The target is the KH type-2 domain of small ribosomal subunit protein uS3 from Akkermansia muciniphila.

Target sequence: MRKYIKEQLMSAAVSSIVIERAWNSVRITVHTARPGLVIGRKGEEIEKIRQYLQGLCGASTQVNIDIVEIR

Starting nanobody, numbered sequentially along the chain: EVQLVESGGGVVQPGGSLRLSCAASGFIISNAVMYWYRQAAGIERELIASILGGGNTNYADSVKGRFTISRDNSENTMYLQMNSLRAEDTGLYYCVKLNFDQPGPRRWQVHLHWGQGTLVTVSS

Predicted structure:
């Protein structure tokens, strides 16, 4: 999971990825210097990542993504 | 306030056609990433069609060539045209929108907003 996100976002200056798993939900927090590159046009890039993670976690697990800009 | 209202579901025979509608409010549909999902009884929800902010569309292999996603920006409504329907297309069809929230100046949240669903039954 963490390796996939890093590989897809290598050019987006991702500093860290925090994954918090509960019994019915997963929250992924992406810390980046370049949030526009992580999100993509109208969210298209980050949605690709969310769908992949949803597939890994199963349809019943709530997958949430937060993006935090760092300096 | 984002709201999605599906309609157009019903009972059809195999080989038939239906057109589903999703009336949107609280956002401009031409700027949104939107989807159709379906769920048959006892099965996980399946993504079947998507339309991106730029207008590009994508389809699951199970419906490609039979279903067409579109939108009417003047009516702020998304459609799913379903042709050559089969018994395995029976299920609850959801209109879904990708939501972006910005709760702070340097923080974004990504989530899906789901409609209530419209039932499609294809009797064999």
């Amino acid at each position: 999971m963490r390796k996939y996100i890093k590989e897809q976002l290598m050019s987006a200056a991702v500093s860290s990825i925090v994954i918090e798993r509960a019994w019915n939900s997963v929250r992924i927090t992406v810390h980046t210097a370049r949030p526009g590159l992580v999100i993509g046009r109208k969210g298209e890039e980050i949605e690709k990542i969310r769908q992949y993670l949803q597939g890994l976690c199963g349809a019943s697990t709530q997958v949430n993504i937060d993006i935090v800009e760092i300096r | 306030e984002v709201q999605l209202v599906e309609s157009g579901g019903g009972v059809v025979q195999p080989g038939g056609s239906l057109r589903l509608s999703c009336a949107a409010s609280g956002f401009i549909i031409s700027n949104a990433v939107m989807y159709w999902y379906r769920q048959a009884a006892g099965i996980e929800r399946e993504l079947i069609a998507s339309i991106l902010g730029g207008g590009n569309t994508n389809y699951a292999d199970s419906v490609k060539g039979r279903f067409t996603i579109s939108r009417d920006n003047s009516e702020n409504t998304m459609y799913l045209q379903m042709n050559s329907l089969r018994a395995e297309d029976t299920g609850l069809y959801y209109c879904v929108k990708l939501n972006f929230d910005q709760p702070g100046p340097r923080r974004w949240q990504v989530h899906l907003h789901w409609g209530q669903g419209t039932l499609v039954t294809v009797s064999s």

Nothing here was measured; all structures and effects on binding are computed predictions.

The first mutant is L52H/F100S/L112Q. In the starting nanobody, L52 in CDR2 rests on target E44, while in CDR3 F100 covers target I39, G43 and I46 and L112 lies against target R50. Predicted affinity is about the same, and the starting design remains the parent. H52 hydrogen-bonds to target E44, and Q112 to target E47 and R50, but S100 only grazes target I39, and binder Y35 and G53 lose hydrogen bonds. These changes may cancel out.

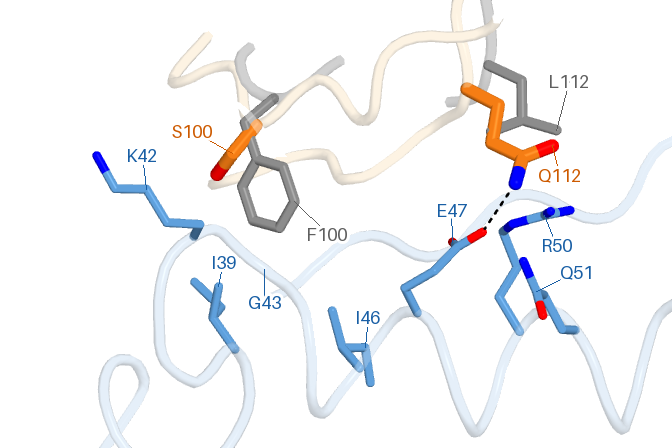
L112Q and F100S near target I39, I46, E47 and R50, with old side chains in gray, new ones in orange and target residues in blue. In every panel, a dashed line is a polar contact in that particular model; a bond that most other predictions lack is treated as absent in the text.

N31P/R106Q/R107Y changes N31 in CDR1, which brushes target K42, and two CDR3 arginines: R106 pairs its backbone with target E69, and R107 forms a salt bridge with target D66. The result is a predicted loss. Q106 keeps the backbone bond, and Y107 hydrogen-bonds to target D66 and contacts target V68. Lost positive charge or a proline-constrained loop could be responsible.

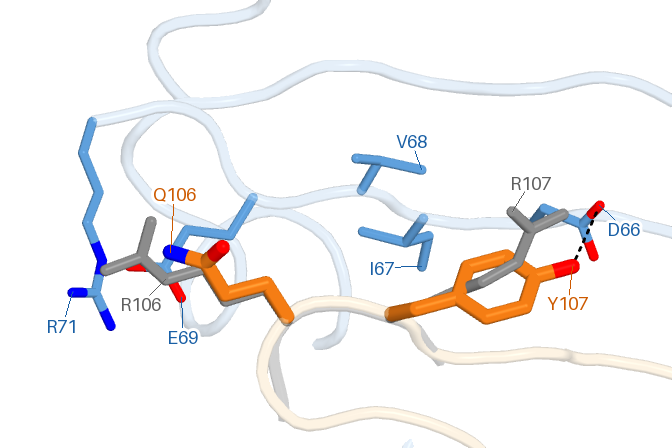
R106Q and R107Y beside target D66, V68, E69 and R71.

V33I/Q109R replaces two loosely engaged residues, V33 in CDR1 near target K42 and E44, and Q109 in CDR3 near target R27, I65 and D66. Predicted affinity is higher, and this mutant becomes the parent. The larger I33 packs against target E44 and E47, and R109 forms a salt bridge with target D66. Either could outweigh the contacts that binder L52 and G53 lose with target E44.

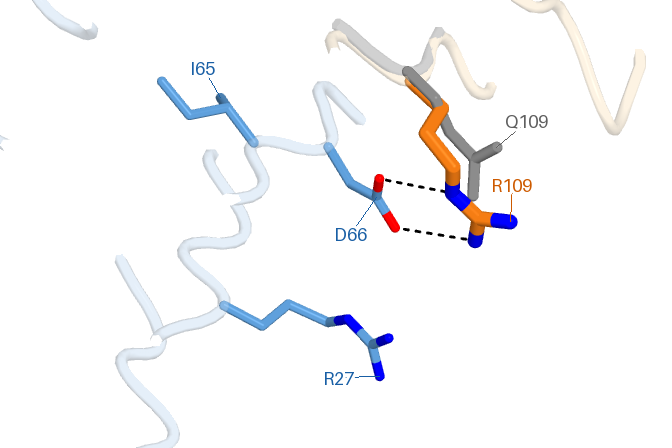
Q109R with target R27, I65 and D66.

In N31D/L52Y/R109I, the outgoing N31 hydrogen-bonds to target K42, L52 skims target E44, and R109 pairs with target D66. The combination is predicted to strengthen binding and is carried forward. D31 forms a salt bridge with target K42, and Y52 lies on target E44 and hydrogen-bonds to target Q51. Together these contacts may more than compensate for the salt bridge given up by I109, which hardly reaches the target.

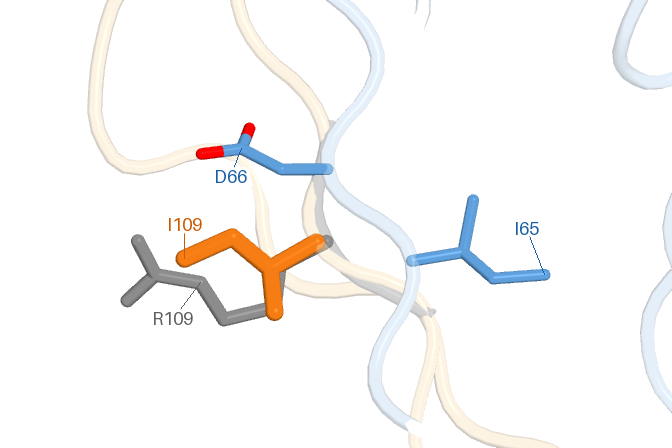
R109I next to target I65 and D66.

R107Y/V110I alters the salt bridge to target D66 along with V110, a CDR3 residue that sits on target I46 and pairs its backbone with target I65. Predicted affinity is lower. Y107 again hydrogen-bonds to target D66 and meets target V68, while I110 extends its packing to target I65 and I67. The added contact brings no benefit, perhaps because isoleucine fits poorly among its neighbors in this parent.

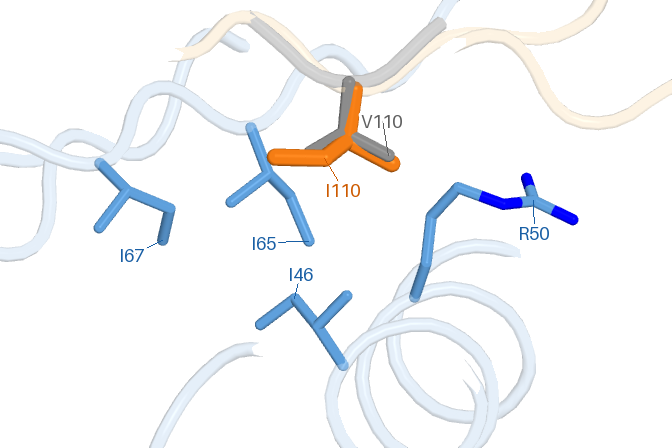
V110I among target I46, R50, I65 and I67.

V110I/H111Y combines the same substitution over target I46 with a change to the adjacent H111, which lightly touches target N64. This is also a predicted loss. Y111 stays peripheral, and I110 adds packing against target I65, but binder F100 loses its packing against target G43 and I46. Positions 100 and 110 may compete for room, although neither substitution is tested alone.

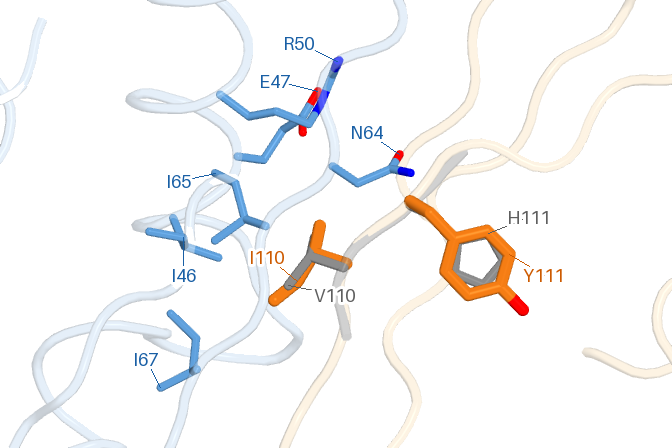
V110I and H111Y with target I46, N64, I65 and I67.

D31Y/R106A replaces the aspartate paired with target K42 and the arginine lying along target E69, close to the like-charged target R71. The mutant is predicted to weaken binding. Y31 makes little contact with target K42, and A106 keeps only the backbone bond. Losing the salt bridge and the packing against target E69 probably costs more than any relief from charge repulsion returns.

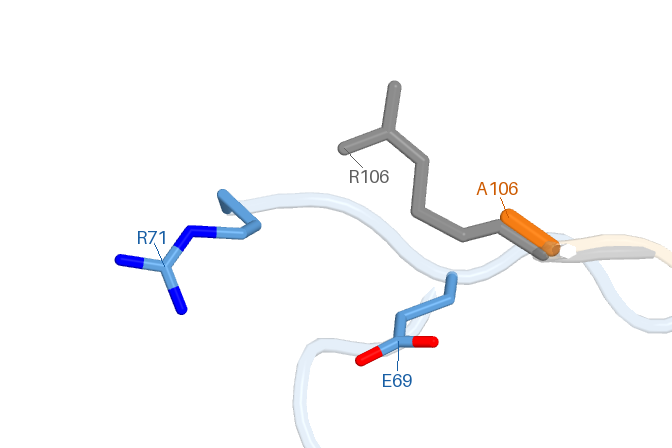
R106A beside target E69 and R71.

D31W/G53Y/L112M spans all three CDRs, where D31 pairs with target K42, G53 skirts target K42 and E44, and L112 contacts target R50. Predicted affinity is far lower. W31 lies against target K42, Y53 against target R41, K42 and E44, and M112 still meets target R50. The salt bridge is gone, and two large rings may crowd this target loop.

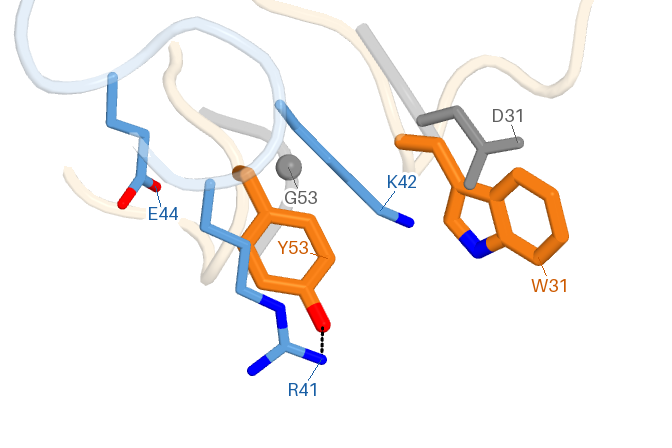
G53Y and D31W around target R41, K42 and E44.

The single substitution R107Y exchanges the salt-bridge partner of target D66 for an aromatic residue. Predicted affinity is essentially unchanged, and the parent is retained. A hydrogen bond to target D66 and packing against target V68 apparently stand in for the charge pair. By comparison, the loss with R107Y/V110I on this same parent points to V110I, alone or in combination with the tyrosine.

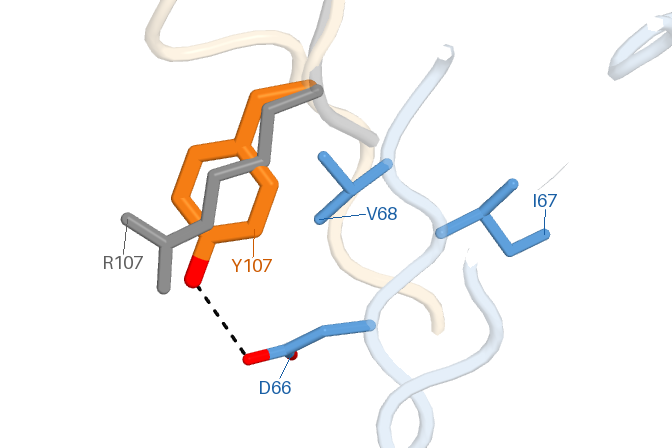
R107Y against target D66, I67 and V68.

S30W/W108Y affects S30 in CDR1, which has a backbone hydrogen bond with target K42, and W108 in CDR3, which spans target P35, I39, I67 and E69. A predicted loss follows. W30 lacks the hydrogen bond, and Y108 keeps the backbone pairing with target I67 but no longer packs against target E69. Either the smaller ring or the disturbed CDR1 contact could account for it.

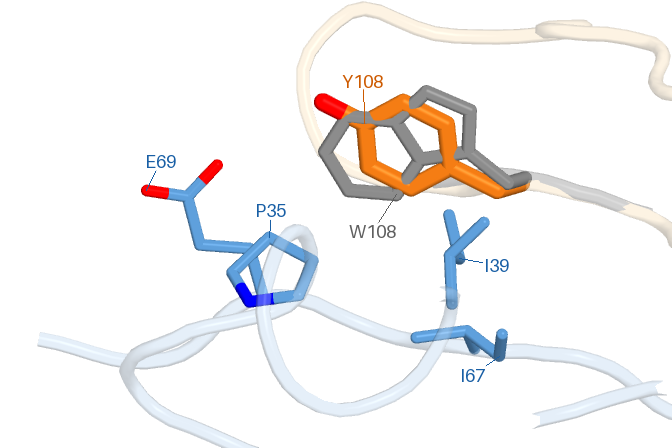
W108Y with target P35, I39, I67 and E69.

L98K/R106T/R107F changes three CDR3 residues that contact target E47, E69 and D66, respectively. The predicted loss is large. The nanobody can no longer be placed reliably on the target, so there are no trustworthy contacts to explain the result or to single out a substitution.

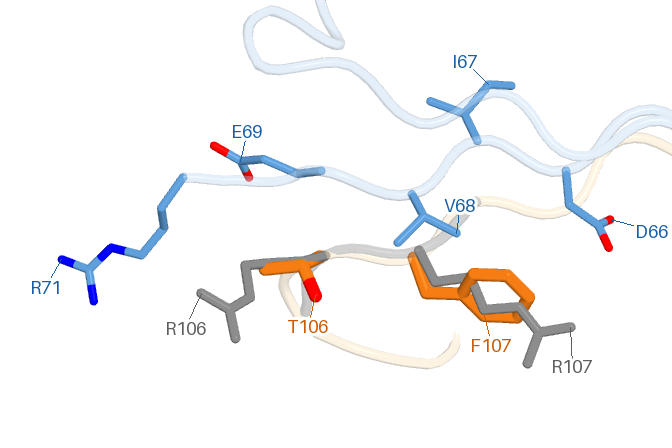
R106T and R107F with target D66, V68, E69 and R71.

In L98Q/I109Y, the original L98 rests on target E47, and I109 sits at the edge of target I65 and D66. There is no clear predicted change, and the parent stays. Q98 hydrogen-bonds to target E47, while Y109 hydrogen-bonds to target N64 and contacts target D66. These additions may be offset as binder Y35 loses its packing against target E47, and binder framework residue E44 against target A59 and S60.

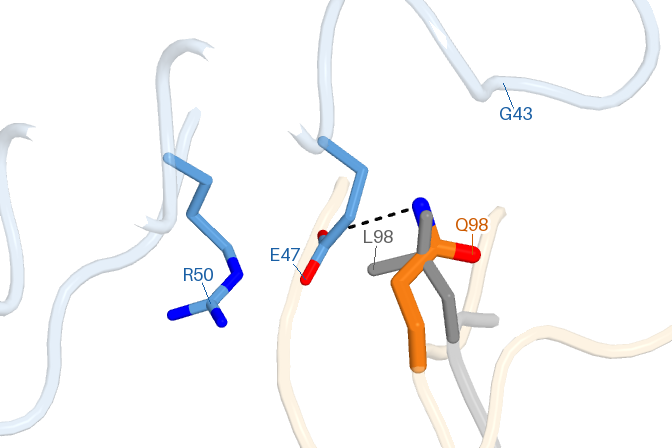
L98Q near target G43, E47 and R50.

F100I replaces the CDR3 ring that covers target I39, G43 and I46. It yields a predicted gain and becomes the parent. I100 touches the same residues only lightly, so the contacts do not explain the improvement. One possibility is that a smaller hydrophobic side chain lets the rest of CDR3 settle more easily.

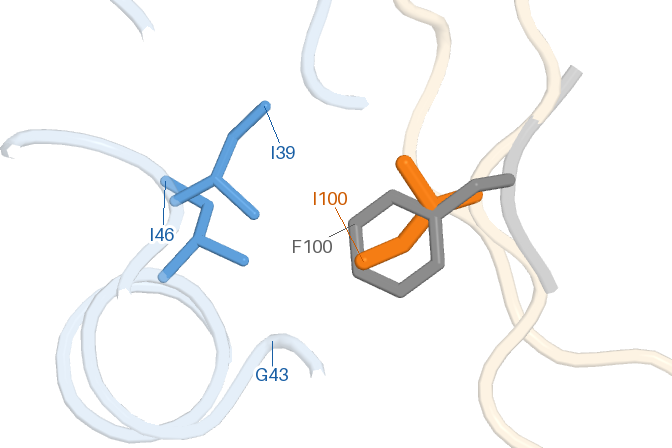
F100I facing target I39, G43 and I46.

R106K/R107N/V110Y alters CDR3 where it follows the target strand, with R106 on target E69 and R71, R107 paired with target D66, and V110 on target I46. It is predicted to weaken binding sharply. K106 and Y110 keep their backbone bonds, but N107 loses target D66, and Y110 reaches across target I39, I46 and I67. Excess bulk at 110 and the missing interaction at 107 are both plausible causes.

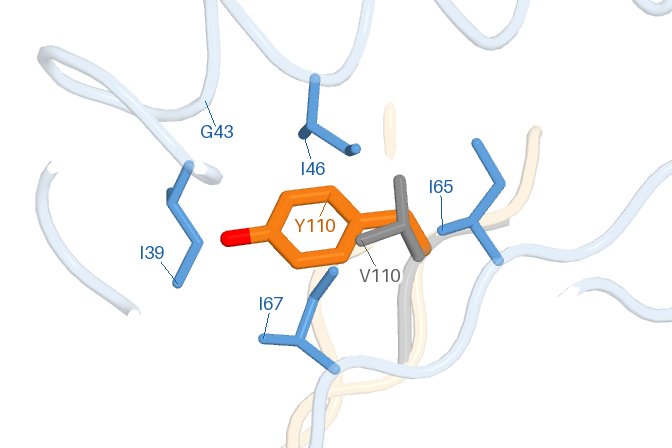
V110Y among target I39, I46, I65 and I67.

R107Y/V110I is now made on the parent carrying I100, again replacing the partners of target D66 and I46. This time predicted affinity holds level, and the substitutions are not kept. Y107 and I110 make the same contacts as in the earlier R107Y/V110I mutant. Because the two parents differ only at position 100, the smaller residue there may leave room for I110.

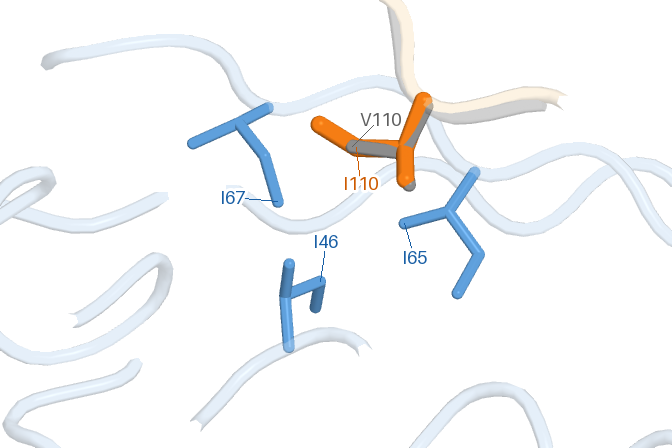
V110I with target I46, I65 and I67.

I33L/W108N/L112W changes I33 on target E44 and E47, W108 over the patch around target I39 and I67, and L112 on target R50. Predicted affinity is much lower, and no dependable binding arrangement emerges. Replacing a broad hydrophobic ring with a small polar side chain is a likely contributor, but the three effects cannot be separated.

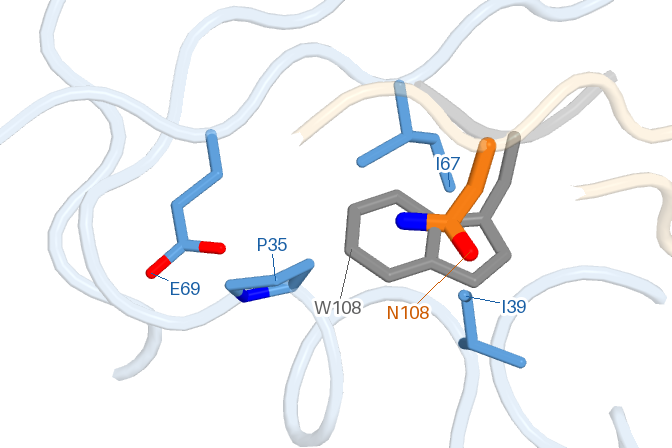
W108N with target P35, I39, I67 and E69.

G54S adds a small side chain to a CDR2 position in marginal contact with target E44. The predicted effect is neutral, and the parent is retained. S54 remains just as peripheral, which probably explains the tolerance.

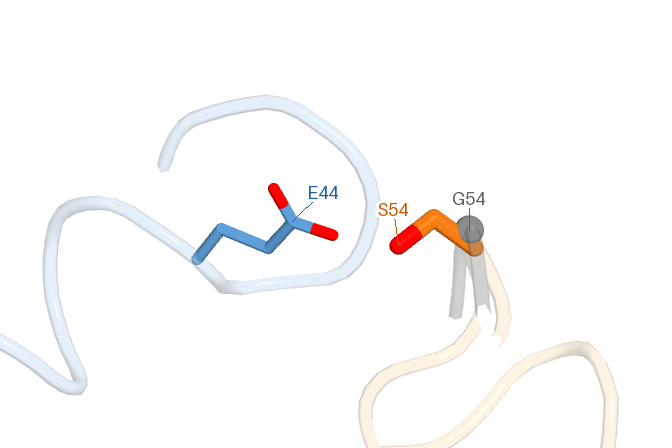
G54S near target E44.

The best design is the F100I mutant, which carries N31D/V33I/L52Y/F100I/Q109I relative to the start. Its predicted affinity is far higher than that of the starting nanobody, and its interface is modelled with confidence.

Final sequence: EVQLVESGGGVVQPGGSLRLSCAASGFIISDAIMYWYRQAAGIERELIASIYGGGNTNYADSVKGRFTISRDNSENTMYLQMNSLRAEDTGLYYCVKLNIDQPGPRRWIVHLHWGQGTLVTVSS

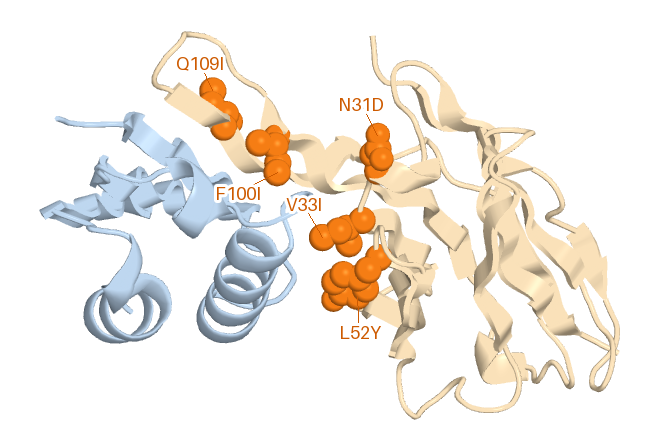
The final complex, with the target in pale blue, the binder in pale orange and side chains that differ from the start as orange spheres.

The predictions favor a CDR3 whose backbone pairs with target E69, I67 and I65 through binder positions 106, 108 and 110. Along this stretch they favor keeping arginine at 106, tryptophan at 108 over target P35, I39 and I67, and a compact valine at 110 on target I46. Either arginine or tyrosine at 107 serves target D66, and isoleucine is preferred to phenylalanine at 100, the only gain traced to a single substitution.

Around this core, the favored design places an acidic residue at 31 against target K42. Its hydrophobic and aromatic I33, Y35, Y52, L98 and L112 lie along the target helix bearing E44, E47 and R50, where added hydrogen bonds do not by themselves ensure a predicted gain. Although the evidence comes from combined substitutions, the predictions argue against large rings at binder positions 31, 53 and 110, smaller side chains at 108, and replacing both R106 and R107 at once.